Recognition of a bacterial ester cyclase by a nanobody

The site on this bacterial ester cyclase posed a problem of mixed chemistry. Built largely from loops, it set nonpolar leucine, valine, methionine and proline side chains among a glutamate, a histidine and exposed backbone groups. A binder had to cover the greasy surfaces while supplying hydrogen-bond partners for the polar ones.

The target sequence was: MAGTLEIKELARKLYEDFWTEHDDAVADEIIAADFVDHHVPPEYPPGPEGLRRWAANTRGGFPDFKIKIHRIIAEAEWLACHIEFGGTHTGDFNGIAPTGQYAGAQAISIFRVSEGQFIESWEFADVPGFLEPLGMVLSPVDG

The starting nanobody was: EVQLVESGGGVVQPGGSLRLSCVASRITYRLVLMAWYRQTPGNQRDWLATIKLNGNTKYADSVKGRFTVSRDNAKNTVYLQMNSLRPEDTALYYCRDQLFQYWGQGTLVTVSS

Predicted complex (target, then binder):
Amino acid sequence: MAGTLEIKELARKLYEDFWTEHDDAVADEIIAADFVDHHVPPEYPPGPEGLRRWAANTRGGFPDFKIKIHRIIAEAEWLACHIEFGGTHTGDFNGIAPTGQYAGAQAISIFRVSEGQFIESWEFADVPGFLEPLGMVLSPVDG
Amino acid sequence: EVQLVESGGGVVQPGGSLRLSCVASRITYRLVLMAWYRQTPGNQRDWLATIKLNGNTKYADSVKGRFTVSRDNAKNTVYLQMNSLRPEDTALYYCRDQLFQYWGQGTLVTVSS
């Protein structure tokens, strides 16, 4: 039975080993085959392959992309992670030509865990703050 | 409060064509990574196509060759050209901003004889 420390270790493996250190094989260990990331568009496959493709897209724009963990809260099968992520925009990102700007933001990610693996996730990120240095600014029409 | 607005839906006979448009509403921002989806009653929204800011595209197998996604960056508008329409294409069609995760309200396309 996975305890709180074991569940928190999954977050470390995700953010430090997989995202920051580029150990892509870790996804096969910590991500369930039918894993659903509700933040990611559904055209990405479920499970570890979807995560690897999503990360490759991000790293294409930001080869130095890193995620820092601020706080992990665990209860039963649930994790909540307060993170900060970012990188330098030196590659193409979804058609945005490299700007050379650093882009970063904070997020809260919520995960459901079963049998030592992530099975479901949601993320609520400061997307406007991340995109603004790239020249993508929101303005009210009614302003 | 809807950040994206689709238009161009309507009723068309099988074999016909329609062009859908998607624009930002209530907020002004440059559309970057945009996608089209459709939904029939009782089902999940199905992804159809994605277009990047530079014009690069991807399509679902079910619509490849019949649907074309395009954009006019000067007008900040994304389009879905639907050709050779079939009754099974009848659905509510949505655009979605894949980065900000905004959805439009949808525009109805009905293909019937």

Residues are numbered sequentially along each chain, not by an antibody convention. All structures and outcomes were computed, and none was measured. Each candidate carried one substitution and was compared with the baseline, the best design up to that point.

In the starting model, the nanobody's first binding loop, CDR1, lay along the target's C-terminal stretch from Met136 to Val141. CDR2 met the target's Asn94, Gly95 and Ile96, while CDR3 reached its helical residues Val127, Pro128 and Leu131. The framework, CDR2 and CDR3 all hydrogen-bonded to target Glu43.

The first candidate, V32L in CDR1, was a poorer predicted binder. Valine had rested against target Ile96 and Met136, whereas leucine kept Ile96 but exchanged Met136 for Leu131. The binder's Leu99 lost its own contact with Leu131, although its Gln101 engaged target His39 more fully. The longer side chain may have intruded on space used by CDR3.

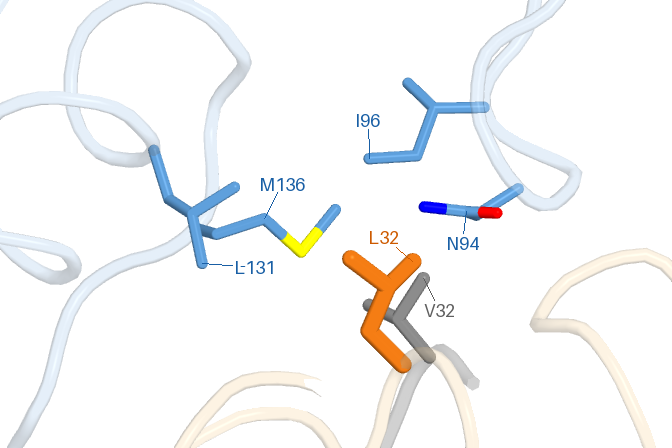
V32L is shown with target Asn94, Ile96, Leu131 and Met136, with the old side chain gray, the new one orange and target residues blue. Dashes in these pictures mark polar contacts in a single prediction; only those that persist from model to model count as bonds in the text.

R30D, also in CDR1, was predicted to be tolerated. Aspartate lay against target Met136 as arginine had, and the binder's Leu53 gained a contact with that methionine. Charge apparently mattered little here, and with no advantage to the reversal, the baseline kept arginine.

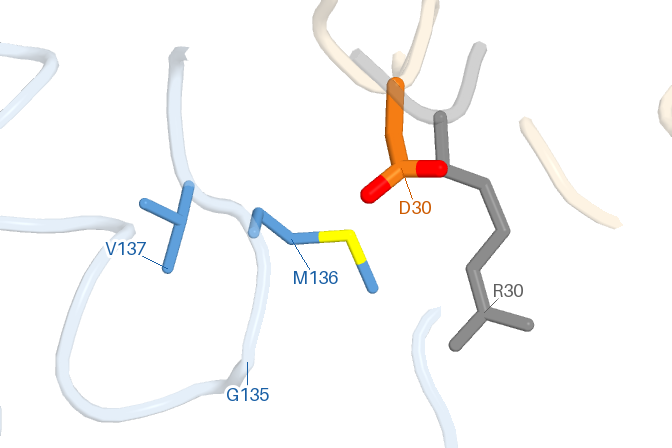
R30D is shown beside target Gly135, Met136 and Val137.

In CDR2, L53S was predicted to weaken binding. Leucine had covered target Gly95 and Ile96 while its backbone hydrogen-bonded to that of Asn94. Serine replaced all of this with a hydrogen bond to the Gly95 backbone, probably a poor return for the lost nonpolar cover.

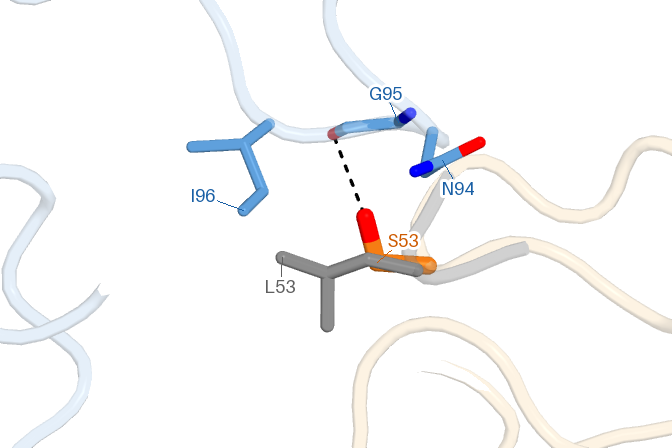
L53S is shown with target Asn94, Gly95 and Ile96.

The CDR1 substitution L33T was predicted to be severely damaging. Leucine had leaned on target Asn94, but the candidate could not be placed reliably on the target, so its contacts were unknown. A shorter, more polar side chain that branches near the backbone may have failed to fill the same space.

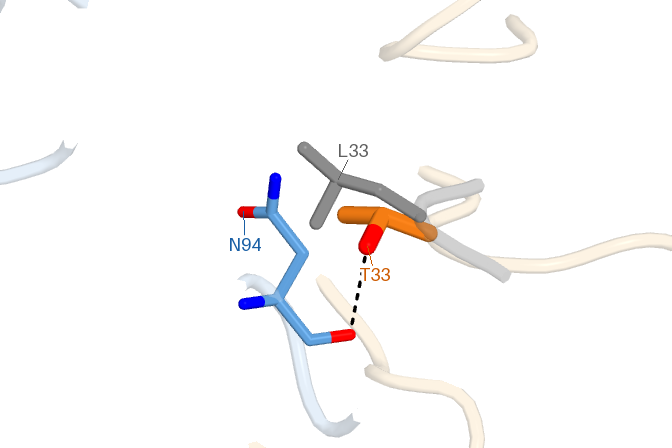
L33T is shown next to target Asn94.

Y29M, in the same loop, gave a far poorer predicted binder. Tyrosine had packed against target Leu138, and with methionine no trustworthy arrangement of the complex emerged. One possibility was that a flexible chain could not replace the rigid face of an aromatic ring.

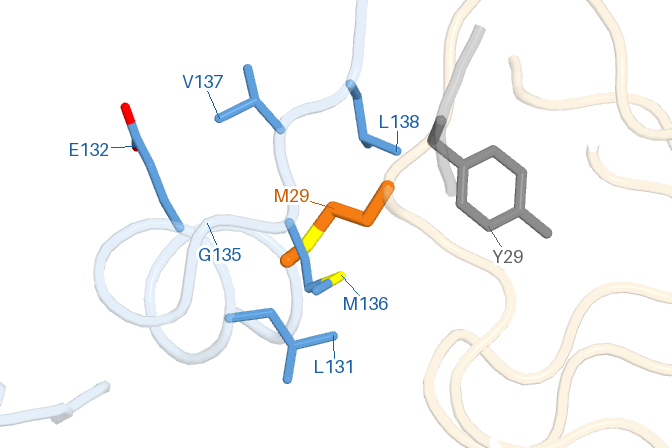
Y29M is laid onto the earlier design's pose, near target Leu131, Glu132 and Gly135 through Leu138.

F100L in CDR3 was predicted to improve binding. Leucine retained the ring's contacts with target Val127, Pro128, Leu131 and Leu138, and the neighboring binder residue Leu99 now reached target Phe93. The smaller side chain plausibly let the loop settle more closely onto this nonpolar patch. This candidate became the baseline.

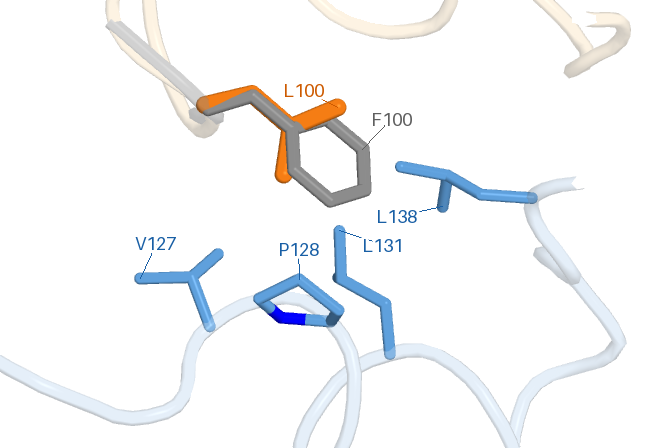
F100L is shown among target Val127, Pro128, Leu131 and Leu138.

On that background, Y29F left predicted binding about the same and was not adopted. Phenylalanine met target Leu138 just as tyrosine had. Taken with the methionine result, this suggested that the ring mattered and its hydroxyl was dispensable.

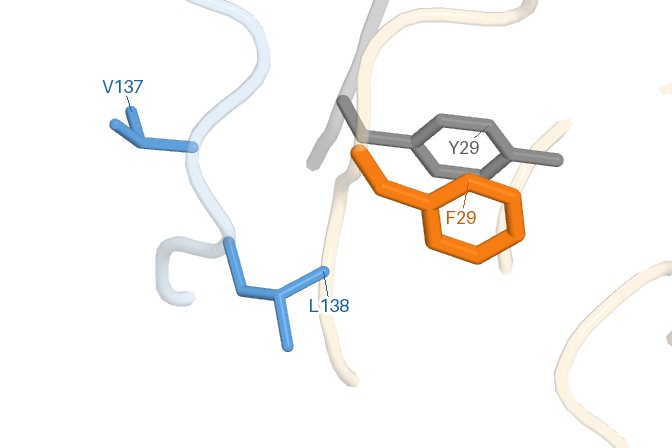
Y29F is shown with target Val137 and Leu138.

R26G, at the start of CDR1, was predicted to destabilize the complex. A hydrogen bond between the backbones of binder Arg26 and target Val141 gave way to a glancing contact. In CDR3, Leu99 lost target Phe93 and Leu100 lost target Leu131. Since glycine can form the same backbone bond, the effect was probably indirect, perhaps through a change in loop shape.

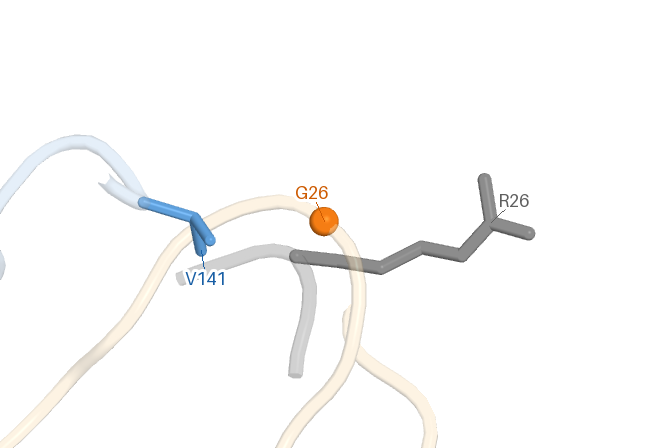
R26G is shown beside target Val141.

In CDR3, L99V was predicted to impair binding greatly. Leucine had bridged target Phe93 and Leu131, while the valine candidate's position on the target was too uncertain to interpret. Valine is also nonpolar, so its shorter reach or different branching seemed the likelier cause.

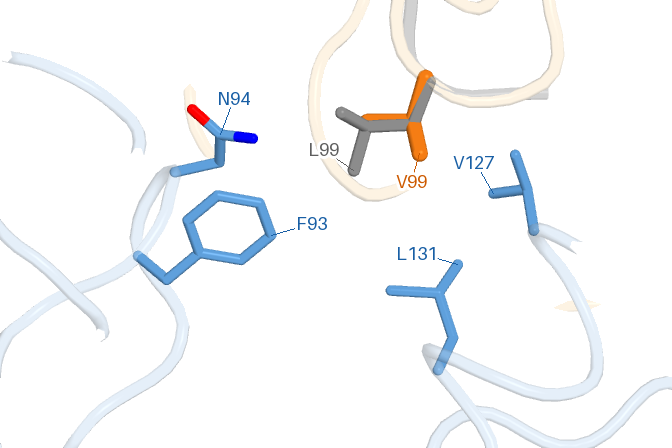
L99V is shown with target Phe93, Asn94, Val127 and Leu131.

L99F, at the same position, was predicted to weaken binding. Phenylalanine kept target Phe93 and Leu131 and added Asn94, and binder Thr50 gained packing against target Glu43. However, the binder's Leu100 lost touch with target Leu131. With a smaller and a larger residue both faring worse, leucine appeared to fit a space of closely defined size.

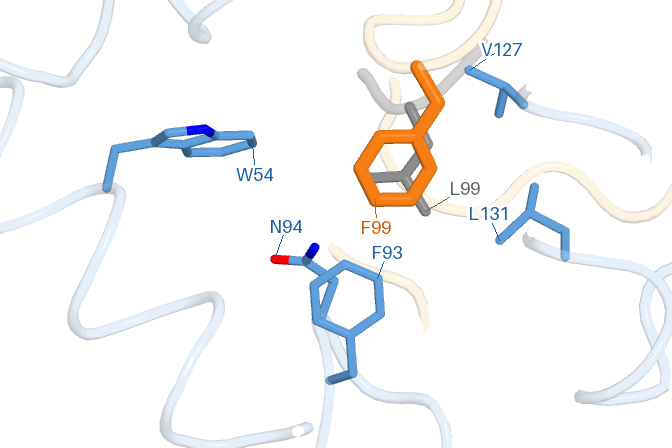
L99F is shown among target Trp54, Phe93, Asn94, Val127 and Leu131.

The CDR1 substitution I27G was predicted to strengthen binding. Isoleucine had packed against target Leu138, which glycine only grazed, but the surrounding contacts were rearranged. Binder Arg26 and Thr28 gave up their backbone hydrogen bonds to target Val141 and Ser139, and binder Tyr29 left Leu138. Instead, the backbones of binder Thr28 and Arg30 paired with those of target Leu138 and Met136, respectively, and binder Leu53 gained contact with that methionine. Glycine's small size and flexibility may have allowed a better alignment of the two chains. It joined F100L in the baseline.

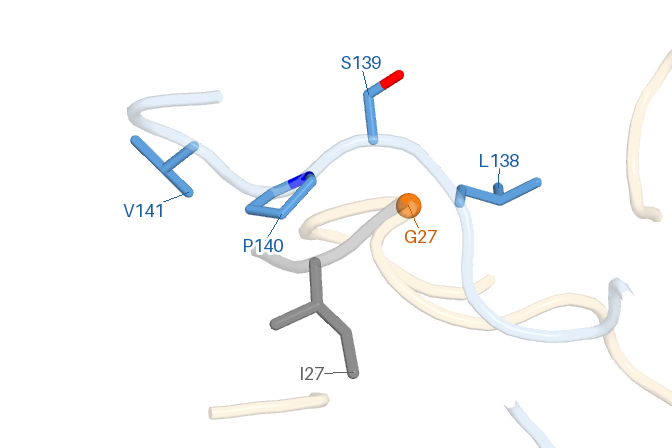
I27G is shown alongside target Leu138, Ser139, Pro140 and Val141.

L53Y in CDR2 was predicted to be advantageous. Tyrosine preserved the backbone hydrogen bond to target Asn94 and the packing against Gly95, Ile96 and Met136. The binder's Arg30 also gained a hydrogen bond to the backbone of target Gly135 and a contact with Leu138. A flat ring can lie closely over the backbone exposed at a glycine, which might explain why tyrosine surpassed leucine where serine had fallen short. The substitution was carried forward.

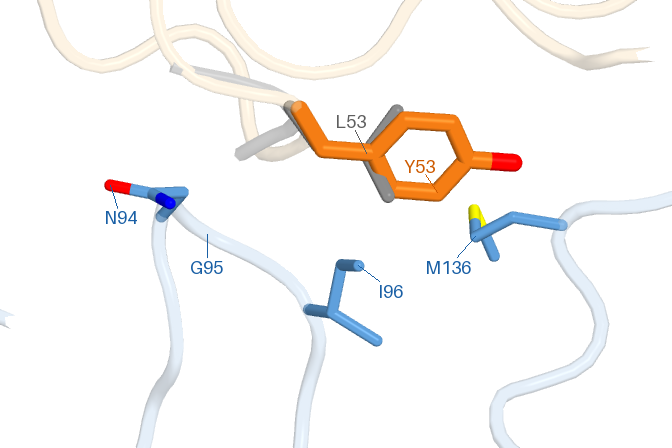
L53Y is shown with target Asn94, Gly95, Ile96 and Met136.

Q98W in CDR3 was predicted to be neutral. Glutamine had touched target Pro41 and hydrogen-bonded to Glu43, whereas tryptophan spread across His39, Val40, Pro41 and Pro42 without that bond. Binder Trp47 and Thr50 gained packing, but binder Tyr37 and Trp47 lost their hydrogen bonds to Glu43, and Tyr37 also left target Pro42. The added nonpolar contact seemed only to offset the loss of partners for the carboxylate, and glutamine stayed.

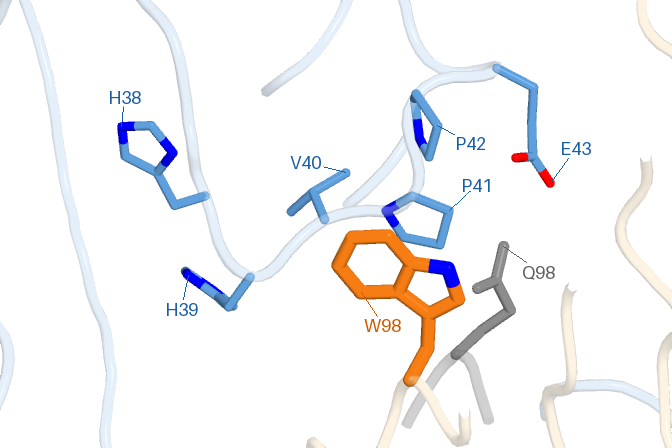
Q98W is shown against the target loop from His38 to Glu43.

With K52R in CDR2, predicted binding was essentially unchanged. Arginine kept lysine's contact with target Asn94, added Gly95 and formed a salt bridge with Asp92. Surface salt bridges often barely repay the cost of shedding water, which may have applied here. The baseline retained lysine.

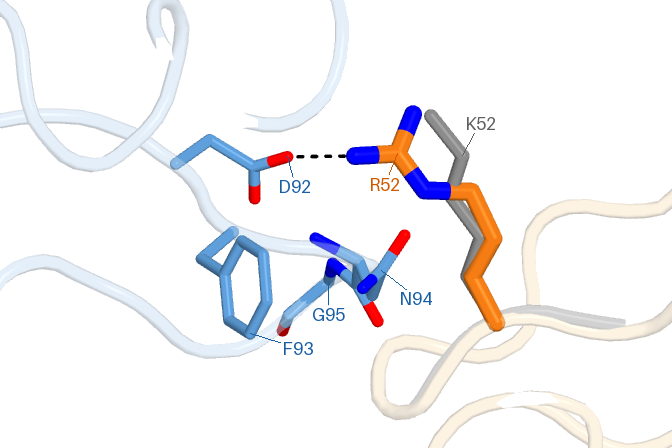
K52R is shown with target Asp92, Phe93, Asn94 and Gly95.

Y29F, tried again in the rearranged CDR1, was predicted to be tolerated. Tyrosine now rested against target Pro128 and Val137, while phenylalanine only brushed Met136, Val137 and Leu138. The contacts did not explain why this looser packing cost so little. Tyrosine remained.

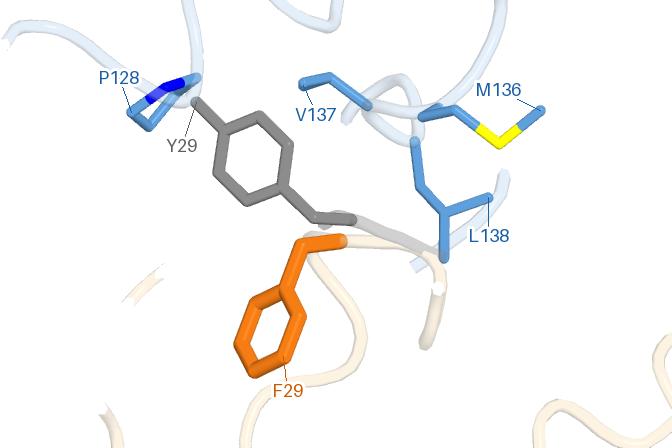
Y29F is shown near target Pro128, Met136, Val137 and Leu138.

The CDR3 candidate Q101T was neither a better nor a poorer predicted binder. Threonine kept glutamine's packing against target His39 but not its hydrogen bond, and binder Thr50 lost its bond to target Glu43. Those particular bonds apparently contributed little on balance. The baseline did not change.

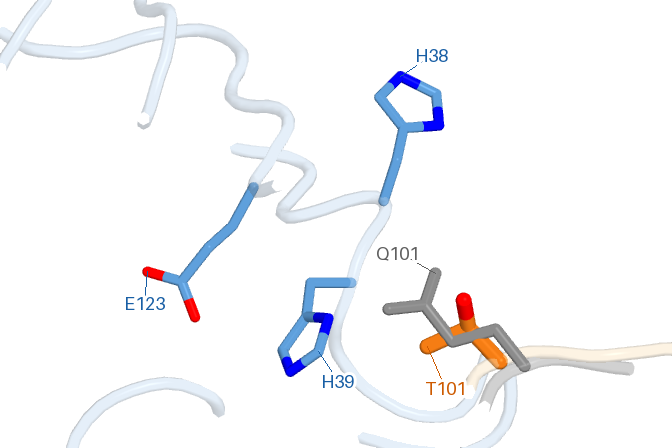
Q101T is shown with target His38, His39 and Glu123.

Y53W in CDR2 had no clear effect on predicted binding. Tryptophan reproduced tyrosine's backbone bond to target Asn94 and its packing against Gly95, Ile96 and Met136. A single ring seemed sufficient to cover this surface, and tyrosine was kept.

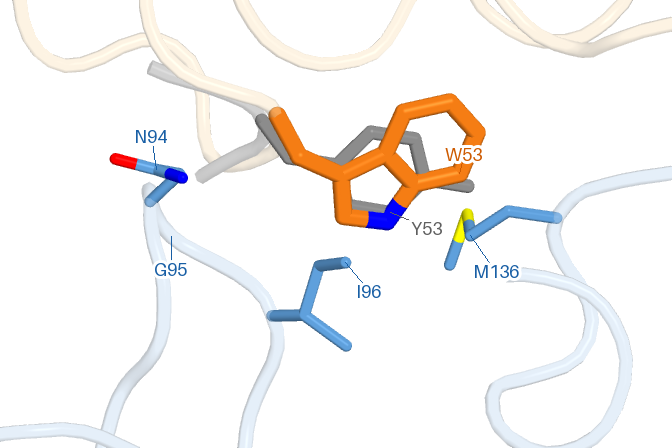
Y53W is shown beside target Asn94, Gly95, Ile96 and Met136.

The best design overall combined I27G, L53Y and F100L. It was a far better predicted binder than the starting nanobody, and its interface was modelled with confidence.

Its sequence was: EVQLVESGGGVVQPGGSLRLSCVASRGTYRLVLMAWYRQTPGNQRDWLATIKYNGNTKYADSVKGRFTVSRDNAKNTVYLQMNSLRPEDTALYYCRDQLLQYWGQGTLVTVSS

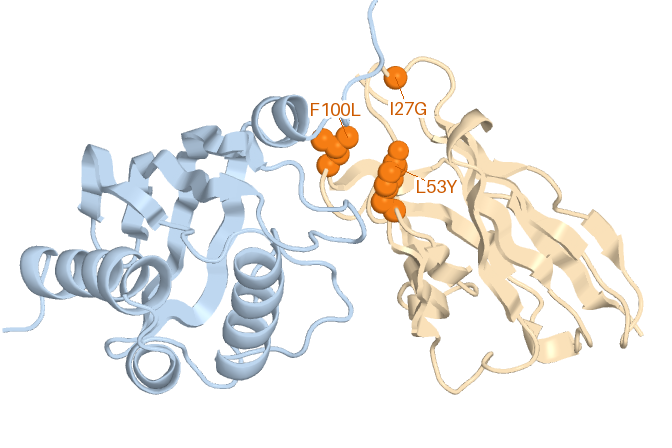
The whole final complex is shown with the target pale blue, the binder pale orange and the side chains that differ from the start as orange spheres.

The predictions favored a binder that joined backbone pairing to closely sized nonpolar side chains. In CDR1, this meant glycine at 27, with the backbones of residues 28 and 30 bonded to target Leu138 and Met136, and an aromatic ring at 29. In CDR2, it meant tyrosine or tryptophan at 53, over target Gly95, Ile96 and Met136. In CDR3, it meant leucines at 99 and 100, against target Leu131, Val127 and Pro128. Binder Tyr37, Trp47, Thr50 and Gln98 supplied hydrogen bonds to target Glu43.

The predictions disfavored replacing the binder's Val32 with leucine, Leu33 with threonine or Leu99 with valine or phenylalanine, as well as methionine at 29, serine at 53 and, at least before CDR1 rearranged, glycine at 26. Binder positions 30, 52, 98 and 101 each accepted the one alternative tried, but neither an added salt bridge nor extra bulk at the expense of hydrogen bonds improved predicted binding.